The target is the UPF0102 protein SAMN05443637_12378 from Actinomycetes.

Target sequence: MAAKDDLGRRGEDIAVRYLEHQGMVVLSRNWRCRAGELDVVATDAHQLVVCEVKTRSSERFGAPAEAVDPKKAGRIKRVTQAWLAAHRVRWCDLRFDVVAVVAEPGAPARITHYRSAF

Starting nanobody, numbered sequentially along the chain: QVQLVETGGGLVQAGGSLRLSCVASGGVSSIDWMGWFRQAPGKERDFVAGIVFSDGFLYYQDSVKGRFTISRDNAKNTVYLQMNSLKPEDTAVYYCKAFLKRRVPFTPLAAVWGRGTLVTVSS

The predicted pose of the binder on its target:
Amino acid sequence: MAAKDDLGRRGEDIAVRYLEHQGMVVLSRNWRCRAGELDVVATDAHQLVVCEVKTRSSERFGAPAEAVDPKKAGRIKRVTQAWLAAHRVRWCDLRFDVVAVVAEPGAPARITHYRSAF
Amino acid sequence: QVQLVETGGGLVQAGGSLRLSCVASGGVSSIDWMGWFRQAPGKERDFVAGIVFSDGFLYYQDSVKGRFTISRDNAKNTVYLQMNSLKPEDTAVYYCKAFLKRRVPFTPLAAVWGRGTLVTVSS
Repeated sequence: MAAKDDLGRRGEDIAVRYLEHQGMVVLSRNWRCRAGELDVVATDAHQLVVCEVKTRSSERFGAPAEAVDPKKAGRIKRVTQAWLAAHRVRWCDLRFDVVAVVAEPGAPARITHYRSAF
Repeated sequence: QVQLVETGGGLVQAGGSLRLSCVASGGVSSIDWMGWFRQAPGKERDFVAGIVFSDGFLYYQDSVKGRFTISRDNAKNTVYLQMNSLKPEDTAVYYCKAFLKRRVPFTPLAAVWGRGTLVTVSS
């Protein structure tokens, strides 16, 4: 397994644990369809939250990039519609978050949670 | 029934330090995670730091990087938040939270909150 794939998996595991400790319930991880993929789908009270996870192994220069470019945001929103259809969800209040994780080996993880980021 | 009691809040000048304590009692063997949240007036509670009991994993809100340290004294069932280099934007009520061990997959973790302790950082 390449080092980047392992880092991304670690970052996603950290993000999921963090989200659960915000009181959220994780429903799907790495959900895929023909239109693309969703990193994490969870509930937060009455909202369905689709969370993009961005992971870095260190913070030598500046903070992790948190922005989701408009093209990717559009794709995530289309994949979310597929997720809703596949899970037979007719209507829900949607929220699109970003969780940025700095996951340096041997150090505590650092989290930045951007609610309603896109 | 798990109960959490926070102490250590107070008034401090910018650049100063405070140490918060959260003592857990009742059913403490069921706790899997403890952490700190804070709520400034008119804002939502915001995550600060957490520690997982099973493996000692630590994680922090990035904005407190290098300034705040969470730690645990297993013998005293106490979690601490050492806050250094305090800034006026750190002013908030600080709440201790515990999550209990998961019993049923895909359900919300059972949680307990403390009453909170006020931290005021003056400029």

All structures and effects described here come from computation, not from experiment.

## Round 1: F57P and Y59V

The CDR2 mutations F57P and Y59V are expected to reduce affinity greatly. In the starting design, F57 rests against target I14 and A109, and Y59 against target Y18 and H21. The variant has no reliable binding pose. Valine probably cannot cover what tyrosine did, and proline may distort the backbone, but either could be responsible.

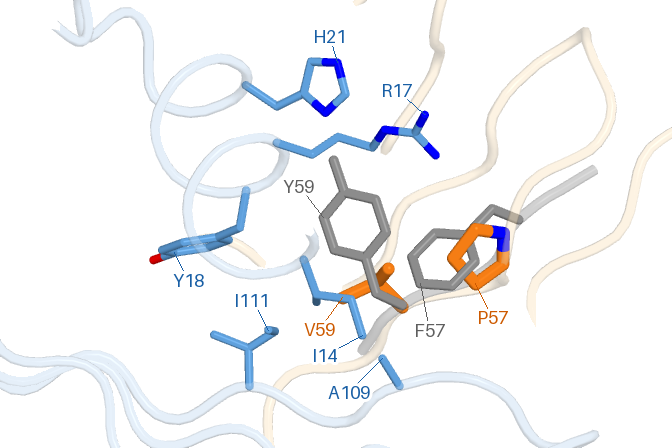
F57P and Y59V are overlaid on the parent's pose, with old side chains gray, new ones orange, and target I14, R17, Y18, H21, A109 and I111 blue. Only one of the repeated predictions is pictured each time, with dashes for its possible hydrogen bonds; the description keeps to bonds found in a majority of the models.

## Round 2: F99L and L109Y

With F99L and L109Y, both in CDR3, the predicted effect is positive. L99 keeps phenylalanine's contact with target H21. L109 only grazed target E20 and H21, whereas Y109 packs against E20, and binder K97 gains a hydrogen bond to the H21 backbone. The larger ring plausibly fits this helix surface better, though the mutations share the credit. Both enter the parent sequence.

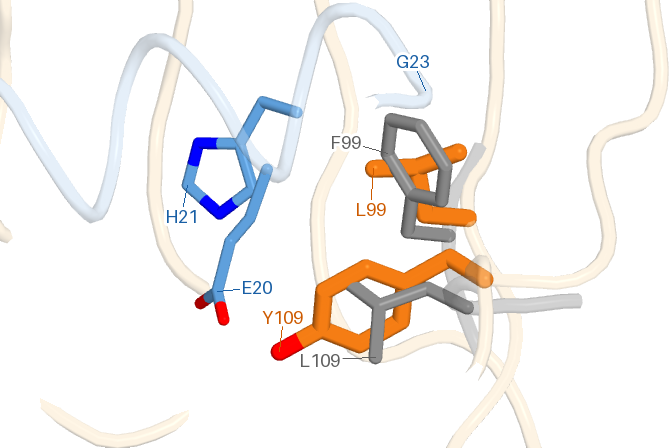
F99L and L109Y are shown with target E20, H21 and G23.

## Round 3: W33S and T107Y

W33S in CDR1 with T107Y in CDR3 scores far below the parent sequence. W33 packs on target H21 and hydrogen-bonds to it, while T107 only brushes target V25. The model cannot place the variant with confidence. Losing the broad indole ring is a likely cause, although a bulky residue at 107 could also interfere.

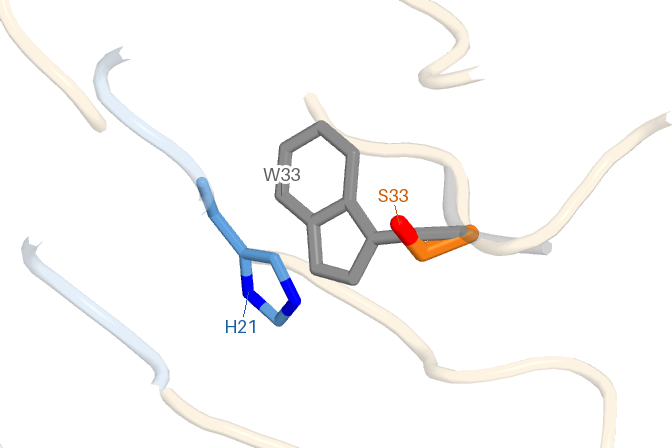
W33S is overlaid on the parent's pose beside target H21.

## Round 4: W33T and Y59W

Combining W33T and Y59W is computed to be strongly unfavorable. Both original residues pack against and hydrogen-bond to target H21, and Y59 also touches target Y18 and A109. No dependable pose emerges. Threonine is much smaller than tryptophan, and W59 is bulkier than tyrosine and lacks its hydroxyl, so the pair may disturb H21's surroundings in different ways.

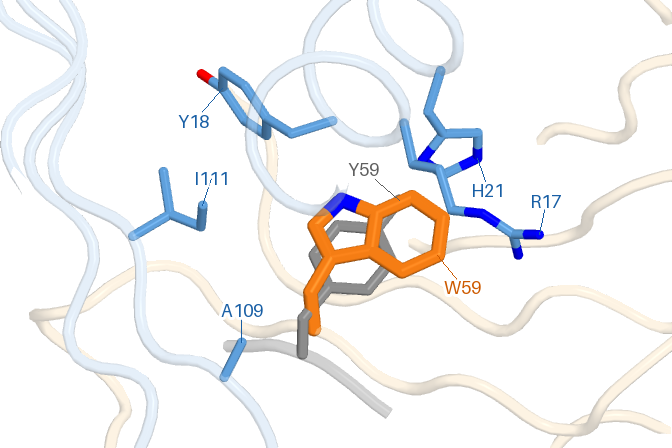
Y59W is shown with target R17, Y18, H21, A109 and I111.

## Round 5: F57R and T107F

A nanobody carrying F57R and T107F is much less likely to bind, by the model. In the parent sequence, F57 lies against target I14 and R17, and T107 has only a glancing contact with target V25. The variant's pose is uncertain. Arginine next to target R17 could be repelled, and a ring at 107 may again be hard to accommodate.

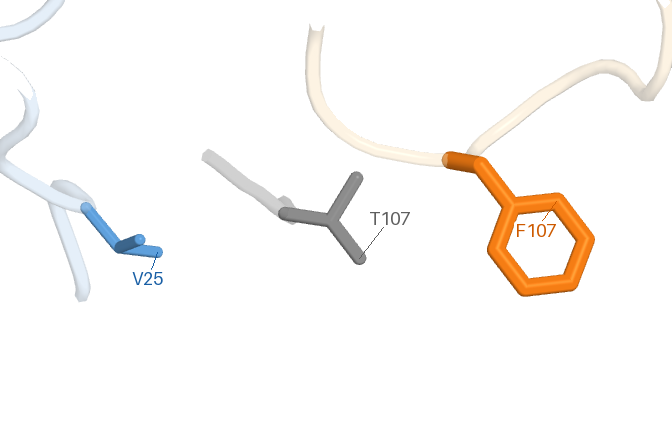
T107F is overlaid on the parent's pose near target V25.

## Round 6: D55S and Y109V

For D55S in CDR2 together with Y109V, the predicted effect is strongly negative. D55 forms a salt bridge with target R17, and Y109 packs on target E20. Neutral serine cannot supply the charge, and valine has far less reach than tyrosine. Either loss might explain why no convincing complex is found.

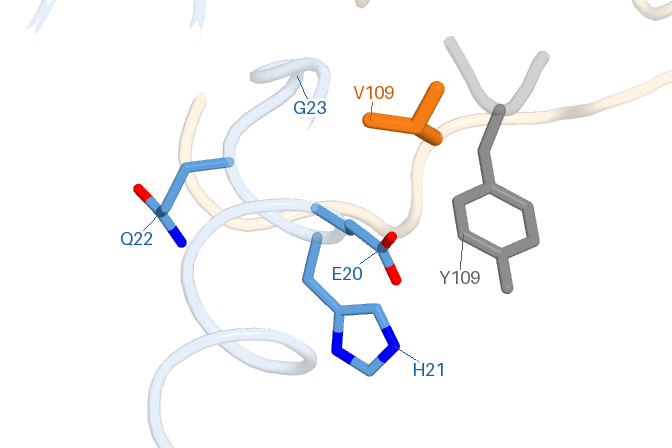
Y109V is shown with target E20, H21, Q22 and G23.

## Round 7: F57V and V104R

F57V, paired with V104R in CDR3, is expected to enhance affinity. Where F57 touched target I14 and R17, V57 packs on target A109. Position 104 has no steady target contact before or after.

The whole pose also shifts. Binder D32 replaces W33 as a hydrogen-bond partner of target H21, and F47 replaces F37 against target Q22. Binder L58 leaves target P108 and gains a backbone hydrogen bond with target I111. A smaller residue at 57 may let CDR2 settle along the target's strand, though a contribution from R104 cannot be excluded. Both mutations join the parent sequence.

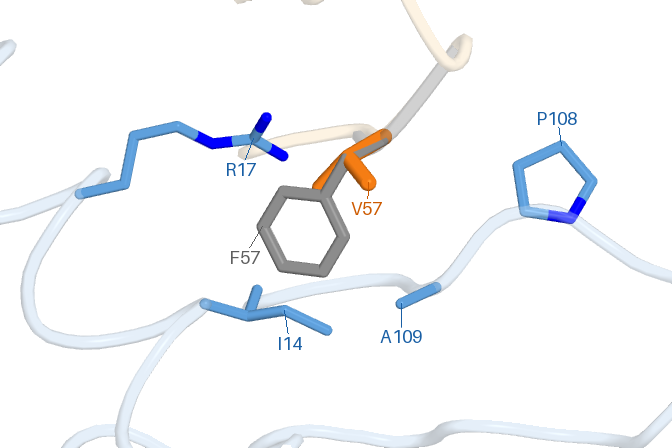
F57V is shown with target I14, R17, P108 and A109, the old binder laid onto the new pose.

## Round 8: R103L and A110N

The CDR3 pair R103L and A110N scores far below the parent sequence. Neither position holds a steady contact with the target in either design, so local contacts do not explain this. The pose shifts, however, undoing several changes from round 7, including L58's backbone bond to target I111. An indirect effect on the shape of CDR3 is possible.

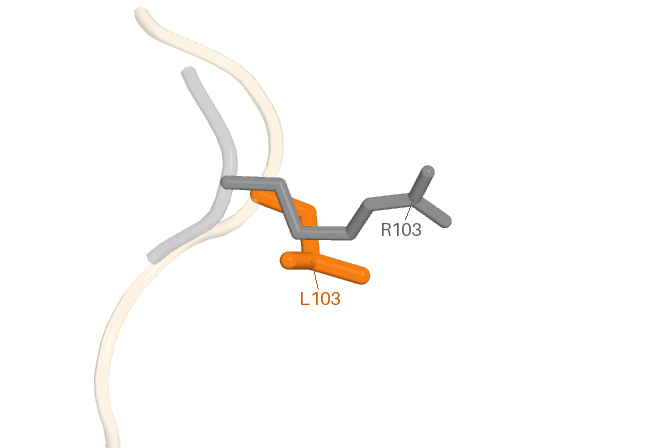
R103L is shown with the old binder laid onto the new pose and no target residue close enough to draw.

## Round 9: S54W and R102N

S54W in CDR2 and R102N in CDR3 are expected to reduce affinity sharply. S54 sits at the fringe of target R17, and R102 forms a salt bridge with target E20. The model finds no trustworthy pose. Asparagine gives up the charge pairing, while tryptophan may crowd the region around R17.

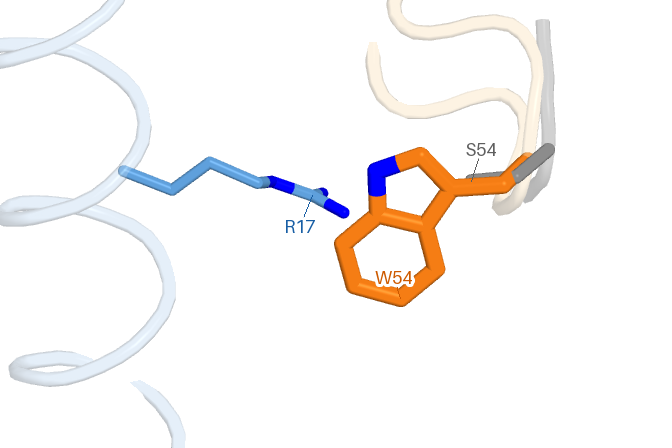
S54W is overlaid on the parent's pose beside target R17.

## Round 10: L99I and F106K

With L99I and F106K in CDR3, predicted affinity is essentially unchanged. L99 packs on target H21, whereas I99 only skims it. Both F106 and K106 make marginal contact with target E20, and the lysine forms no salt bridge. Being near an opposite charge does not guarantee a pairing. The parent sequence stays as it is.

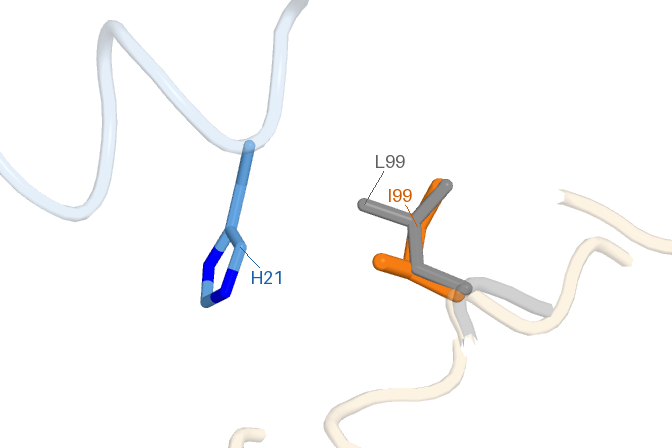
L99I is shown beside target H21.

## Round 11: L58Q and L99Y

L58Q in CDR2 plus L99Y is computed to be highly unfavorable. Yet Q58 keeps leucine's backbone hydrogen bonds with target A109 and I111 and its packing on target R110. Y99 still packs on target H21 and adds a hydrogen bond to its backbone, while binder Y59 gains one to target R17. These contacts do not account for the drop, a reminder that extra hydrogen bonds need not improve a design.

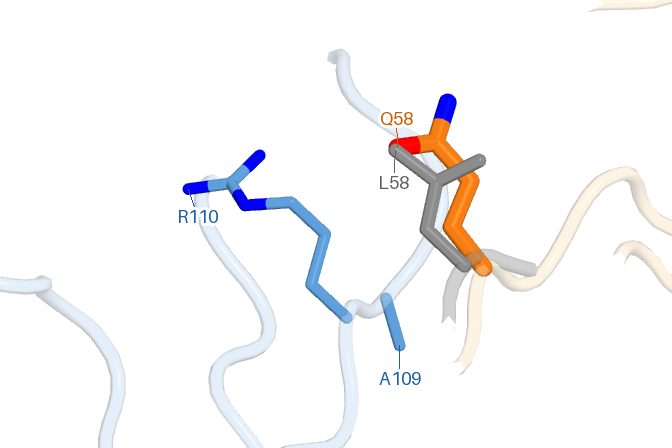
L58Q is shown with target A109 and R110.

## Round 12: Y59H and Y109S

Introducing Y59H and Y109S makes binding far less likely, by the model. In the parent sequence, both tyrosines pack against and hydrogen-bond to target H21. Y59 also touches target Y18 and I111, and Y109 touches target E20. The variant has no well-defined pose. Histidine and serine can form hydrogen bonds, but they probably lack the reach and surface needed here.

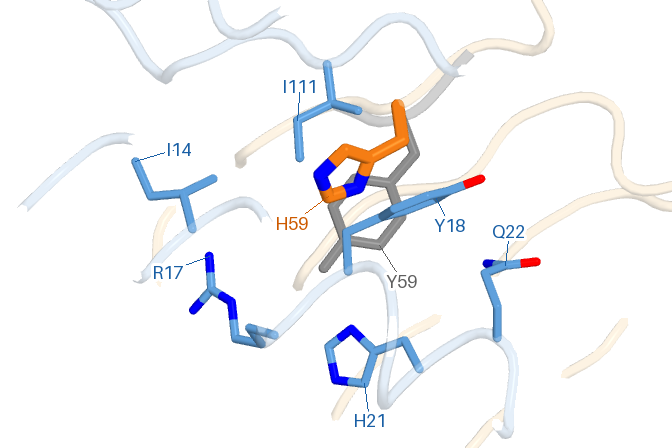
Y59H is overlaid on the parent's pose among target I14, R17, Y18, H21, Q22 and I111.

## Round 13: L58T and L99V

The predicted effect of L58T with L99V is large and negative. T58 keeps the backbone bond to target A109 but loses the one to target I111, along with leucine's packing on target R110. V99 still packs on target H21. Binder K97 gains a hydrogen bond to the H21 backbone, while Y109 loses its bond to that residue. A looser hold on the target's strand may contribute.

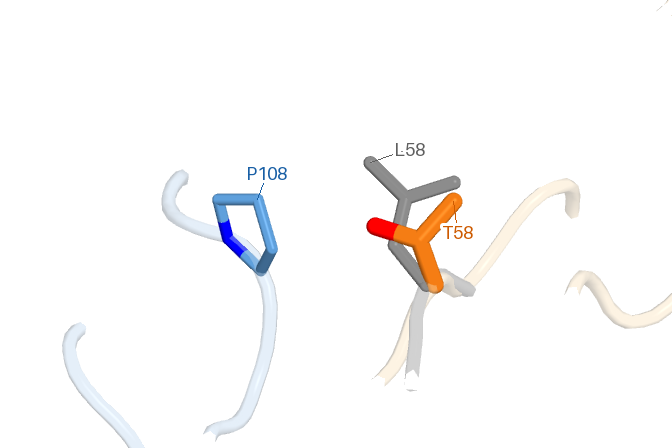
L58T is shown near target P108, the old binder laid onto the new pose.

## Round 14: G56W and Y109T

G56W in CDR2, combined with Y109T, scores far below the parent sequence. G56 lightly touches target P108, and Y109 engages target E20 and H21. No credible pose is obtained. Threonine retains a hydroxyl but loses the ring that positions it, and tryptophan may not suit a loop site that held glycine.

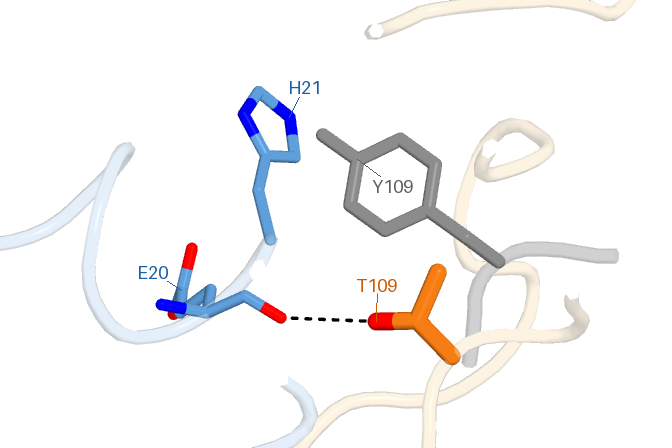
Y109T is shown with target E20 and H21.

## Round 15: V57D and F106G

V57D and F106G together are computed to be about neutral. D57 keeps valine's packing on target A109, and adds a hydrogen bond to that residue's backbone and a salt bridge with target R17. G106 loses phenylalanine's faint contact with target E20. The cost of stripping water from aspartate, or a more flexible CDR3, might offset the new bonds. Neither mutation is carried forward.

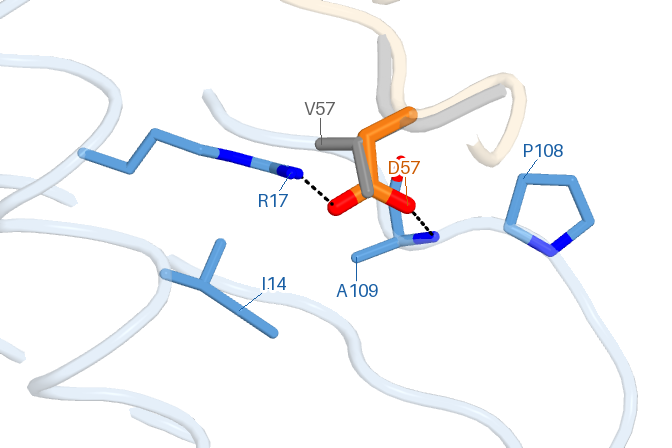
V57D is shown with target I14, R17, P108 and A109.

## Round 16: S54D and L58F

The CDR2 mutations S54D and L58F are expected to reduce affinity substantially. D54 loses serine's light contact with target R17 and forms no salt bridge. F58 keeps the backbone bond to target A109, but gives up target I111 and R110 and packs on target P108 instead. The pose shifts, and binder Y60 loses its backbone bond with target H113. CDR2 seems to slip along the target's strand, perhaps to accommodate the ring.

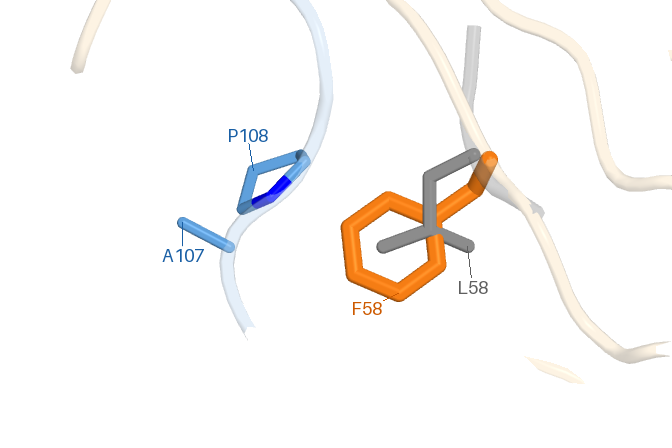
L58F is shown with target A107 and P108, the old binder laid onto the new pose.

## Round 17: D55S and L58W

D55S with L58W is computed to be very unfavorable. Serine removes the charge that pairs with target R17, and tryptophan adds bulk where L58 lies along target A109, R110 and I111. The variant cannot be placed reliably. Both D55S and other replacements of L58 have appeared in poorly scoring variants, so either mutation could be responsible.

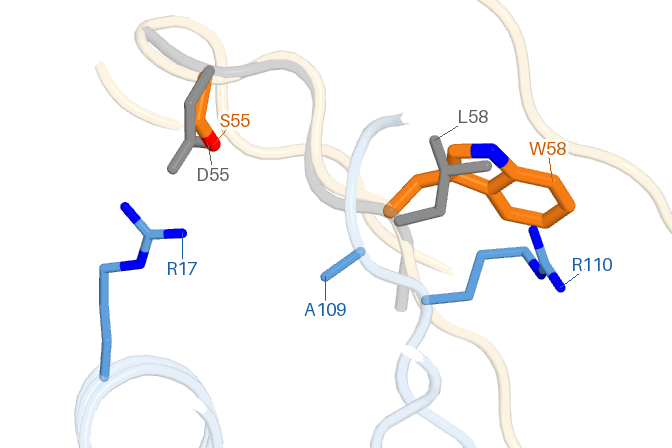
L58W and D55S are overlaid on the parent's pose with target R17, A109 and R110.

## What this target wants from a binder

The best design is the parent sequence from round 7, carrying F57V, F99L, V104R and L109Y. It scores far above the starting nanobody, and its interface is predicted with confidence.

Final sequence: QVQLVETGGGLVQAGGSLRLSCVASGGVSSIDWMGWFRQAPGKERDFVAGIVFSDGVLYYQDSVKGRFTISRDNAKNTVYLQMNSLKPEDTAVYYCKALLKRRRPFTPYAAVWGRGTLVTVSS

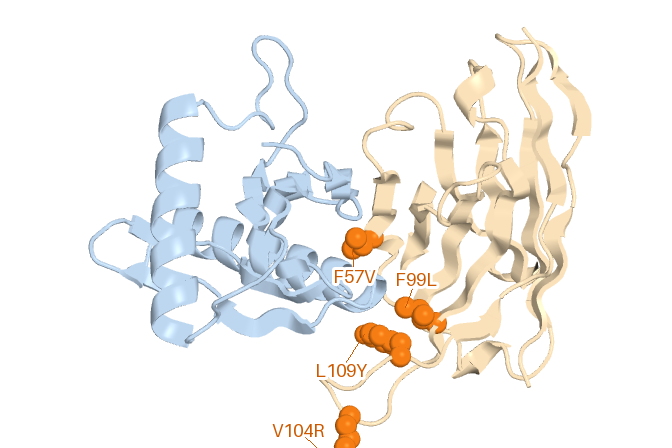
The final complex is shown with the target pale blue, the binder pale orange, and side chains that differ from the start as orange spheres.

The predictions favor a binder that grips a target helix and the nearby strand. Because mutations always came in pairs, each positional preference is an inference.

On the helix, target H21 is central. The model favors surrounding it with large aromatics, namely binder W33, Y59 and Y109, plus a medium hydrophobic residue at 99, leucine or isoleucine. D32 and the tyrosines supply hydrogen bonds, and framework F47 covers target Y18 and Q22. Complementary charges flank this patch, with binder D55 meeting target R17 and binder R102 meeting target E20.

Along the strand, the predictions favor backbone pairing of binder L58, Y60 and D62 with target A109, I111 and H113. Leucine appears to suit position 58, where it packs on target R110, and a compact valine or aspartate suits 57. Position 106 looks tolerant.

The predictions argue against shrinking residues 33 or 109, replacing L58 or Y59, and removing the charges at 55 or 102. Proline or arginine at 57 and large rings at 54, 56 or 107 also occur only in poorly scoring variants. Even CDR3 positions without steady target contacts, such as 103 and 110, call for care, since changing them can shift the modelled pose.